Nanobody variants against the small CPxCG-related zinc finger protein

The target is the small CPxCG-related zinc finger protein: MTCSACGSATISFAVPAKHRSDAPSGAAIASFCPHCLTLESAPTEDEVTTDKPDFTRVSDRFPTQPERAIPLALAIGLCSSLATNRAAIESLLEAVERAGADPLLVFDRLSADPSIEPAIDLERRRHQLEQLRD

The starting nanobody, numbered sequentially along its chain, is: QVQLQESGGGLVQAGGSLRLSCTTSGFIDKYAIDSWFRQAPGEEREFVGAIFWPKGNTLYADSVKGRFTISRDNAKNTFYLQMNSLKTEDTAVYYCARAYQNPNNDLEQVWGQGTQVTVSS

The predicted pose of the binder on its target:
């Protein structure tokens, strides 16, 4: 599947039941762009490509464990509409932290990565999220 | 609201060149993705290429690398698709698109209405 914003090949993954309500349109399969960091719902016929999603395609610094990577990818993608998705993003960042990763540190590393072309101002979003958690 | 209008489509023989224009209007923050897509009859929409702001980096589909170039003229609020060495498989309706942060800080994507490109053998 390709990104509807920038045409890069996306990472398709199954959304665990506990995070399903945070997925775009509540979809069972989501598509995350490793280049511009946008998130879309994916059709169910993409389920064959959701086996072992490879989040190293985002960055060497992106978590590889699904319990960290999936909620982090959802949180980053939902940052496209912070006001609408605020509660979902906060819950997902807490899930990343409980799984043993520092989500705002990953935001910093992605903001500094020259191979990534975010569709949104990721540095500004990182600051806004930091203020919400204070 | 950002609005997009394509122009420059037409009929061209294989091996020829054509330049498409996309005139943009409305609000722009410093981050945006300006892109071209195409759709042939009975096929899904296919990515052609994009230019990313503010850095100006470009990305192209493999099928057009080396033949197509995206550029922008900020004074005219227009970005272009220069198509060289055209092939019959390039025949499609070409759409421009912009992904950008709107004034409410939400990511929005808008599309033009499309312009037909026909490459005859």
């Amino acid at each position: 599947m390709t990104c509807s914003a920038c045409g890069s090949a996306t990472i398709s993954f199954a959304v665990p039941a506990k995070h399903r309500s945070d997925a775009p349109s509540g979809a069972a399969i989501a598509s995350f762009c490793p280049h511009c960091l946008t998130l879309e719902s994916a059709p169910t016929e993409d389920e064959v490509t959701t086996d072992k999603p490879d989040f190293t395609r985002v960055s060497d610094r992106f978590p590889t464990q699904p319990e960290r990577a999936i909620p982090l990818a959802l949180a980053i993608g939902l940052c496209s509409s912070l006001a609408t998705n605020r509660a979902a993003i906060e819950s997902l960042l807490e899930a990343v932290e409980r799984a043993g990763a520092d989500p705002l540190l990953v935001f910093d590393r992605l903001s500094a990565d020259p191979s990534i072309e975010p569709a949104i101002d990721l540095e500004r979003r990182r600051h806004q999220l930091e203020q919400l958690r204070d | 609201q950002v609005q997009l209008q394509e122009s420059g489509g037409g009929l061209v023989q294989a091996g020829g060149s054509l330049r498409l224009s996309c005139t943009t209007s409305g609000f722009i923050d410093k981050y945006a993705i300006d892109s071209w897509f195409r759709q042939a009859p009975g096929e899904e929409r296919e990515f052609v290429g994009a230019i990313f702001w503010p850095k100006g980096n470009t990305l192209y589909a493999d099928s057009v690398k080396g033949r197509f170039t995206i550029s922008r003229d900020n004074a005219k609020n227009t970005f272009y698709l220069q198509m060289n060495s055209l092939k019959t498989e390039d025949t499609a309706v070409y759409y421009c698109a912009r992904a950008y942060q709107n004034p409410n800080n939400d990511l929005e994507q808008v599309w033009g209405q499309g312009t037909q490109v026909t490459v005859s053998s």

Every structure and every verdict on binding here comes from computation, not measurement.

Carrying L107->V in CDR3, the binder is predicted to bind worse than the starting design. L107 rests against the target's T38, S80, A119 and I120, and its backbone hydrogen-bonds to that of S80. Valine cannot be placed reliably, so its contacts are unknown. It is also hydrophobic, but shorter and branched nearer the backbone, which suggests that leucine's shape matters here. The starting sequence remains the working design.

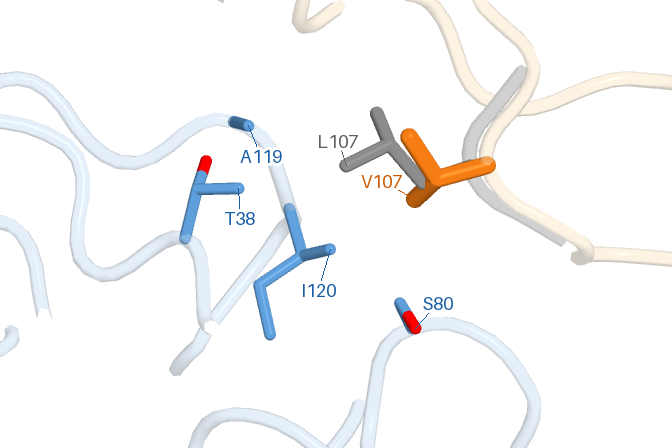
L107->V, with the old side chain in gray, the new one in orange and target residues T38, S80, A119 and I120 in blue. Dashes in these pictures mark polar contacts in a single prediction; the description keeps to bonds found in a majority of the models.

Introduced into the working design, K55->S in CDR2 produces a large gain in predicted binding. The lysine only grazes the target's D113, P114, I116 and E117, forming no salt bridge despite the nearby acids. Serine hydrogen-bonds to E117, and a short, well-placed hydroxyl plausibly does more here than a long, mobile charged chain. S55 joins the working design.

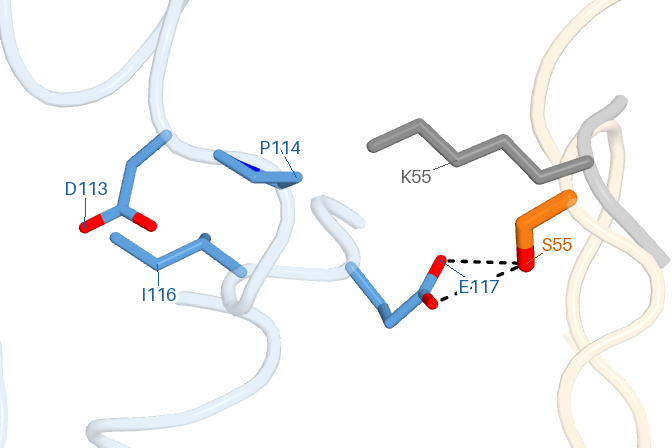
K55->S beside target residues D113, P114, I116 and E117.

The complex with the binder bearing F52->R in CDR2 is expected to be far looser than with the working design. F52 lies against the target's C6, H35 and E117, while arginine has no dependable modelled position. A possible charge pairing with E117 apparently cannot replace the flat, nonpolar face of the ring. F52 stays.

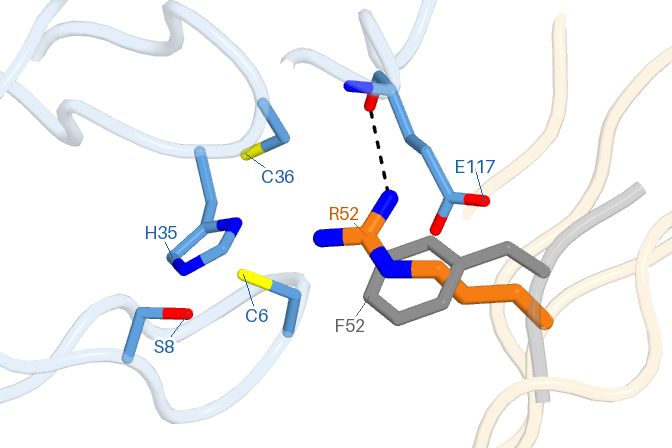
F52->R with target residues C6, S8, H35, C36 and E117.

P103->E in CDR3 is flagged by the prediction as probably tighter than the working design. Neither proline nor glutamate keeps a lasting contact with the target, so the contacts do not explain the gain. E103 is carried forward alongside S55.

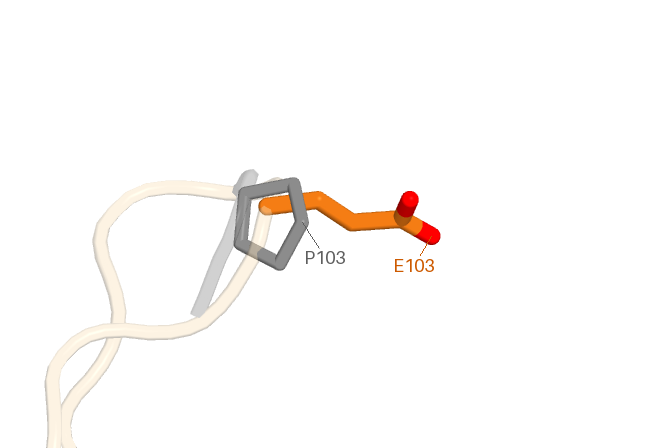
P103->E, with no target residue near enough to be drawn.

Computed against the working design, Y31->H in CDR1 is negative for binding. Tyrosine contacts the target's P118, I120 and D121. Histidine keeps I120 and D121 but loses P118, so the smaller ring probably covers this loop less well. A hydrogen bond appears between the binder's D106 and the target's S81 without making up the difference. Y31 is retained.

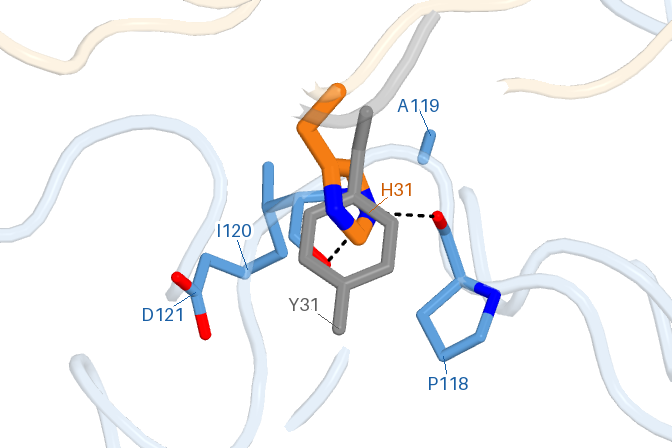
Y31->H against target residues P118, A119, I120 and D121.

Predicted binding with I33->V in CDR1 worsens. Isoleucine touches the target's A5, C6, C36 and A119, whereas valine reaches only C6 and A119. The missing methyl group seems to leave this nonpolar patch underfilled, and the binder's D106 again gains its bond to target S81 without offsetting the loss. I33 stays.

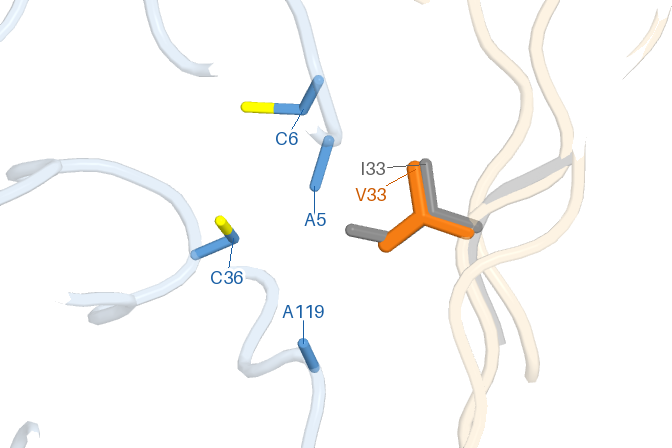
I33->V among target residues A5, C6, C36 and A119.

Carrying Q101->W in CDR3, the binder is predicted to bind far worse than the working design. Glutamine leans on the target's I120 and hydrogen-bonds to the backbone of D121. The placement of tryptophan is uncertain, but a bulky, rigid indole is unlikely to reproduce the bonding geometry of a slim amide. Q101 is kept.

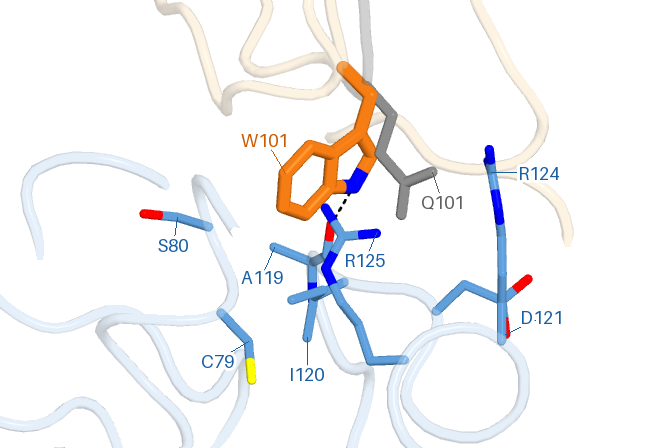
Q101->W with nearby target residues, including S80, I120, D121 and R124.

Introduced into the working design, Q109->W in CDR3 produces a large loss in computed binding. Q109 hydrogen-bonds to the backbone of the target's S4, and the model gives no trustworthy position for tryptophan. Loss of that bond, crowding by the ring, or both could be responsible. The mutation is dropped.

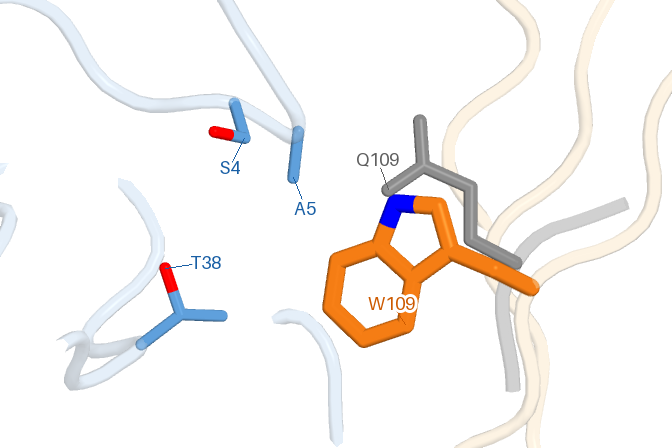
Q109->W near target residues S4, A5 and T38.

The modelled complex with the binder bearing D29->Y in CDR1 is likely looser than with the working design. Aspartate forms a salt bridge with the target's R124, which tyrosine trades for a hydrogen bond to D121. Elsewhere, binder K30 gains a salt bridge with target D121, and binder D106 a hydrogen bond to target S81. The net loss suggests that an acid near R124 is worth more at this stage than those additions. D29 stays.

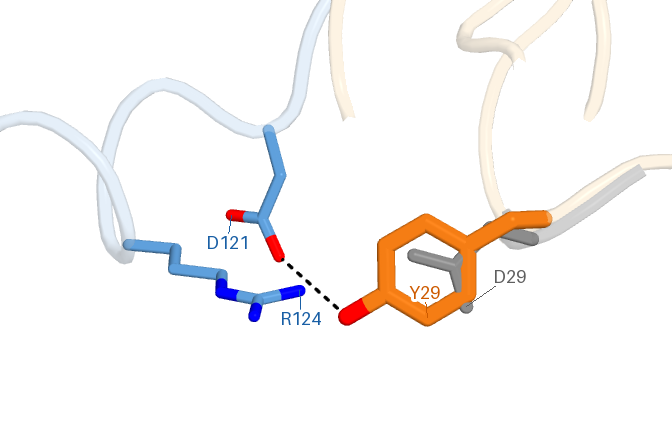
D29->Y beside target residues D121 and R124.

For S35->R in CDR1, the prediction flags a complex that is probably much looser than the working design's. Serine only brushes the target's A5, and arginine presses against it. Other contacts shift too: binder L59 meets target C6, and binder D106 gains a hydrogen bond to the backbone of target L82 and a salt bridge with target R125. Meanwhile, binder Q109 loses its bond to the target's S4 backbone. The long, charged side chain may force a less favorable seating of the binder. S35 is retained.

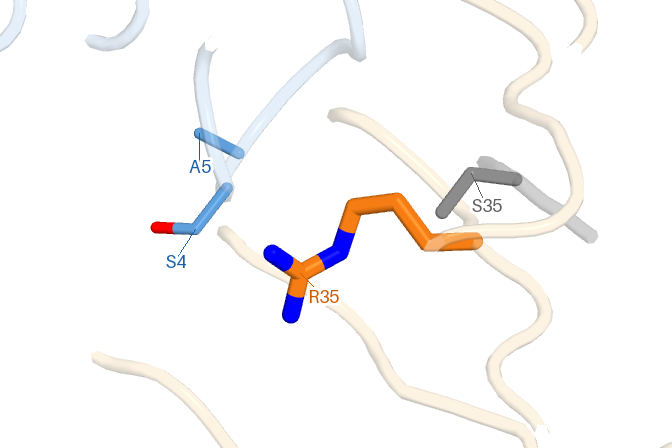
S35->R next to target residues S4 and A5.

Computed against the working design, L107->Y is strongly negative for binding. Tyrosine keeps leucine's backbone hydrogen bond with the target's S80 and its packing against S80, A119 and I120. Binder N57 even adds packing against target E117, and binder D106 bonds to target S81. The contacts therefore do not account for the loss, though a larger, flat ring may fit the site less comfortably. L107 stays.

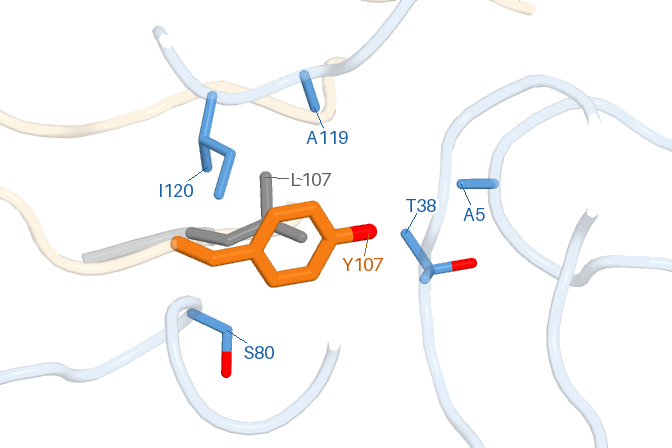
L107->Y with target residues A5, T38, S80, A119 and I120.

Predicted binding with L107->E worsens sharply. Where leucine nestles against the target's S80, A119 and I120, glutamate cannot be positioned with confidence. Burying a charge on this largely nonpolar surface would probably be costly. Together with the valine and tyrosine variants, this points to a need for both leucine's shape and its hydrophobicity. The working design is unchanged.

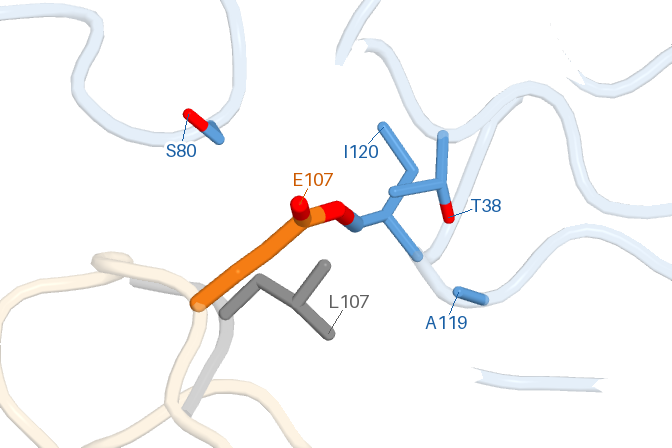
L107->E with target residues T38, S80, A119 and I120.

Carrying N105->E in CDR3, the binder is expected to bind better than the working design. Asparagine hydrogen-bonds to the target's R124 and, through its own backbone, to R125. Glutamate keeps the backbone bond, lies along R124 in a salt bridge, and reaches Q128 on the same helix with a hydrogen bond. Binder D106 also bonds to target S81, although that happens in several lower-ranked variants too. Extra reach and a negative charge beside the arginines are the likelier explanation. E105 is carried forward.

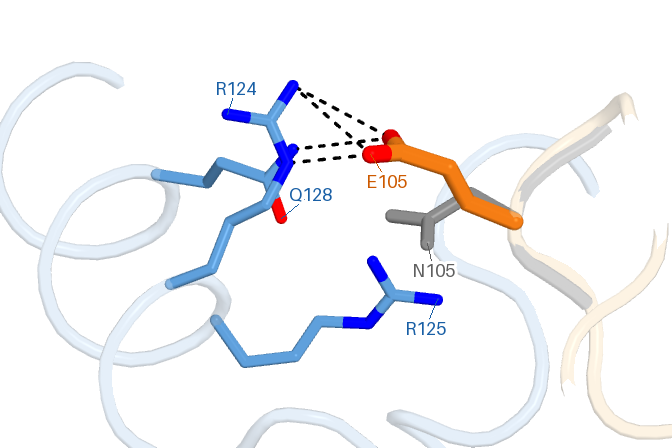
N105->E beside target residues R124, R125 and Q128.

Introduced into the working design, D106->W in CDR3 produces a large loss in predicted binding. Aspartate both touches and hydrogen-bonds to the target's S81. Tryptophan stays in contact but loses the bond, and the binder's neighboring L107 no longer reaches target I120. The bulky ring may be displacing this stretch of the loop. D106 is kept.

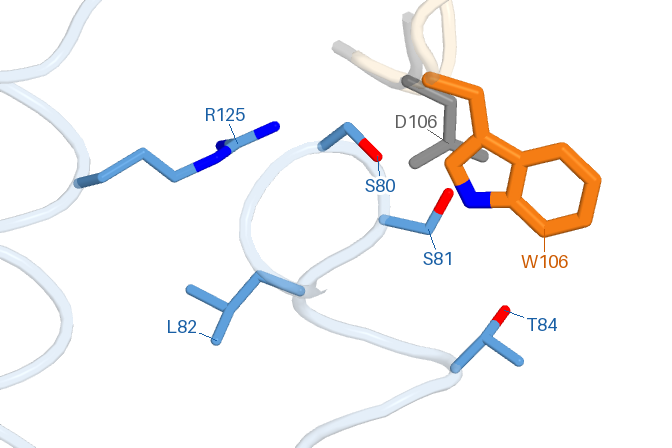
D106->W with target residues S80, S81, L82, T84 and R125.

The modelled complex with the binder bearing L59->N in CDR2 is likely about as tight as with the working design. Leucine makes only glancing contact with the target's C6, S8 and H35, while asparagine hydrogen-bonds to the C6 backbone. That bond may do little more than replace bonds to water. The working design keeps L59.

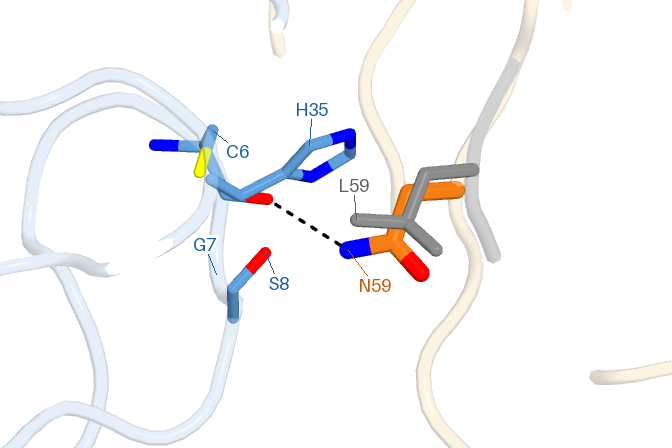
L59->N near target residues C6, G7, S8 and H35.

The best design of the series is K55->S + P103->E + N105->E. It is predicted to bind far better than the start, and its interface is modelled with confidence.

Its sequence is: QVQLQESGGGLVQAGGSLRLSCTTSGFIDKYAIDSWFRQAPGEEREFVGAIFWPSGNTLYADSVKGRFTISRDNAKNTFYLQMNSLKTEDTAVYYCARAYQNENEDLEQVWGQGTQVTVSS

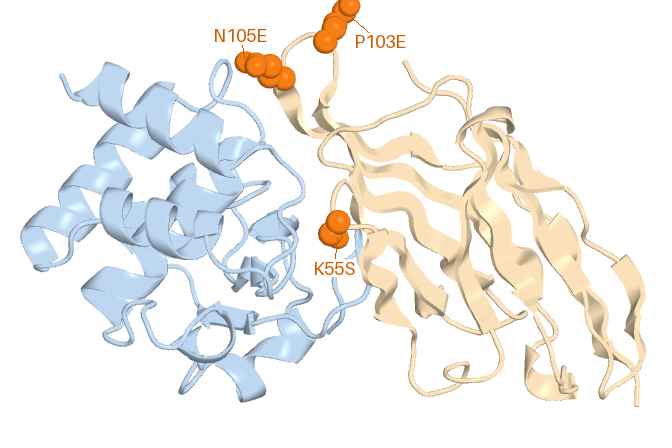
The whole final complex, with the target in pale blue, the binder in pale orange and the side chains that differ from the start as orange spheres.

Against this target, the predictions favor closely fitted nonpolar and aromatic side chains. The binder's L107 suits target S80, A119 and I120, and its I33 fills the patch at target A5, C6, C36 and A119. Binder F52 covers target C6, H35 and E117, and binder Y31 lies on target I120 and D121. The framework's F47 also contacts target C6 and G7, though no variant tests it.

They also favor polar side chains of matching reach. Binder S55 bonds to target E117, as does the untested N57. The binder's Q101 and Q109 bond to the target backbone at D121 and S4 respectively, its D106 to target S81, and its E105 to the target helix bearing R124, R125 and Q128. Glutamate is preferred at binder position 103 for no visible reason, and aspartate outranks tyrosine at 29, although its salt bridge is not among the final design's contacts. Position 59 accepts leucine or asparagine.

On the binder, the predictions disfavor the smaller histidine at 31 and valine at 33, arginine at 35 or 52, tryptophan at 101, 106 or 109, and every replacement tried at 107. Added contacts alone are a poor guide, since several variants gain them and still lose predicted affinity.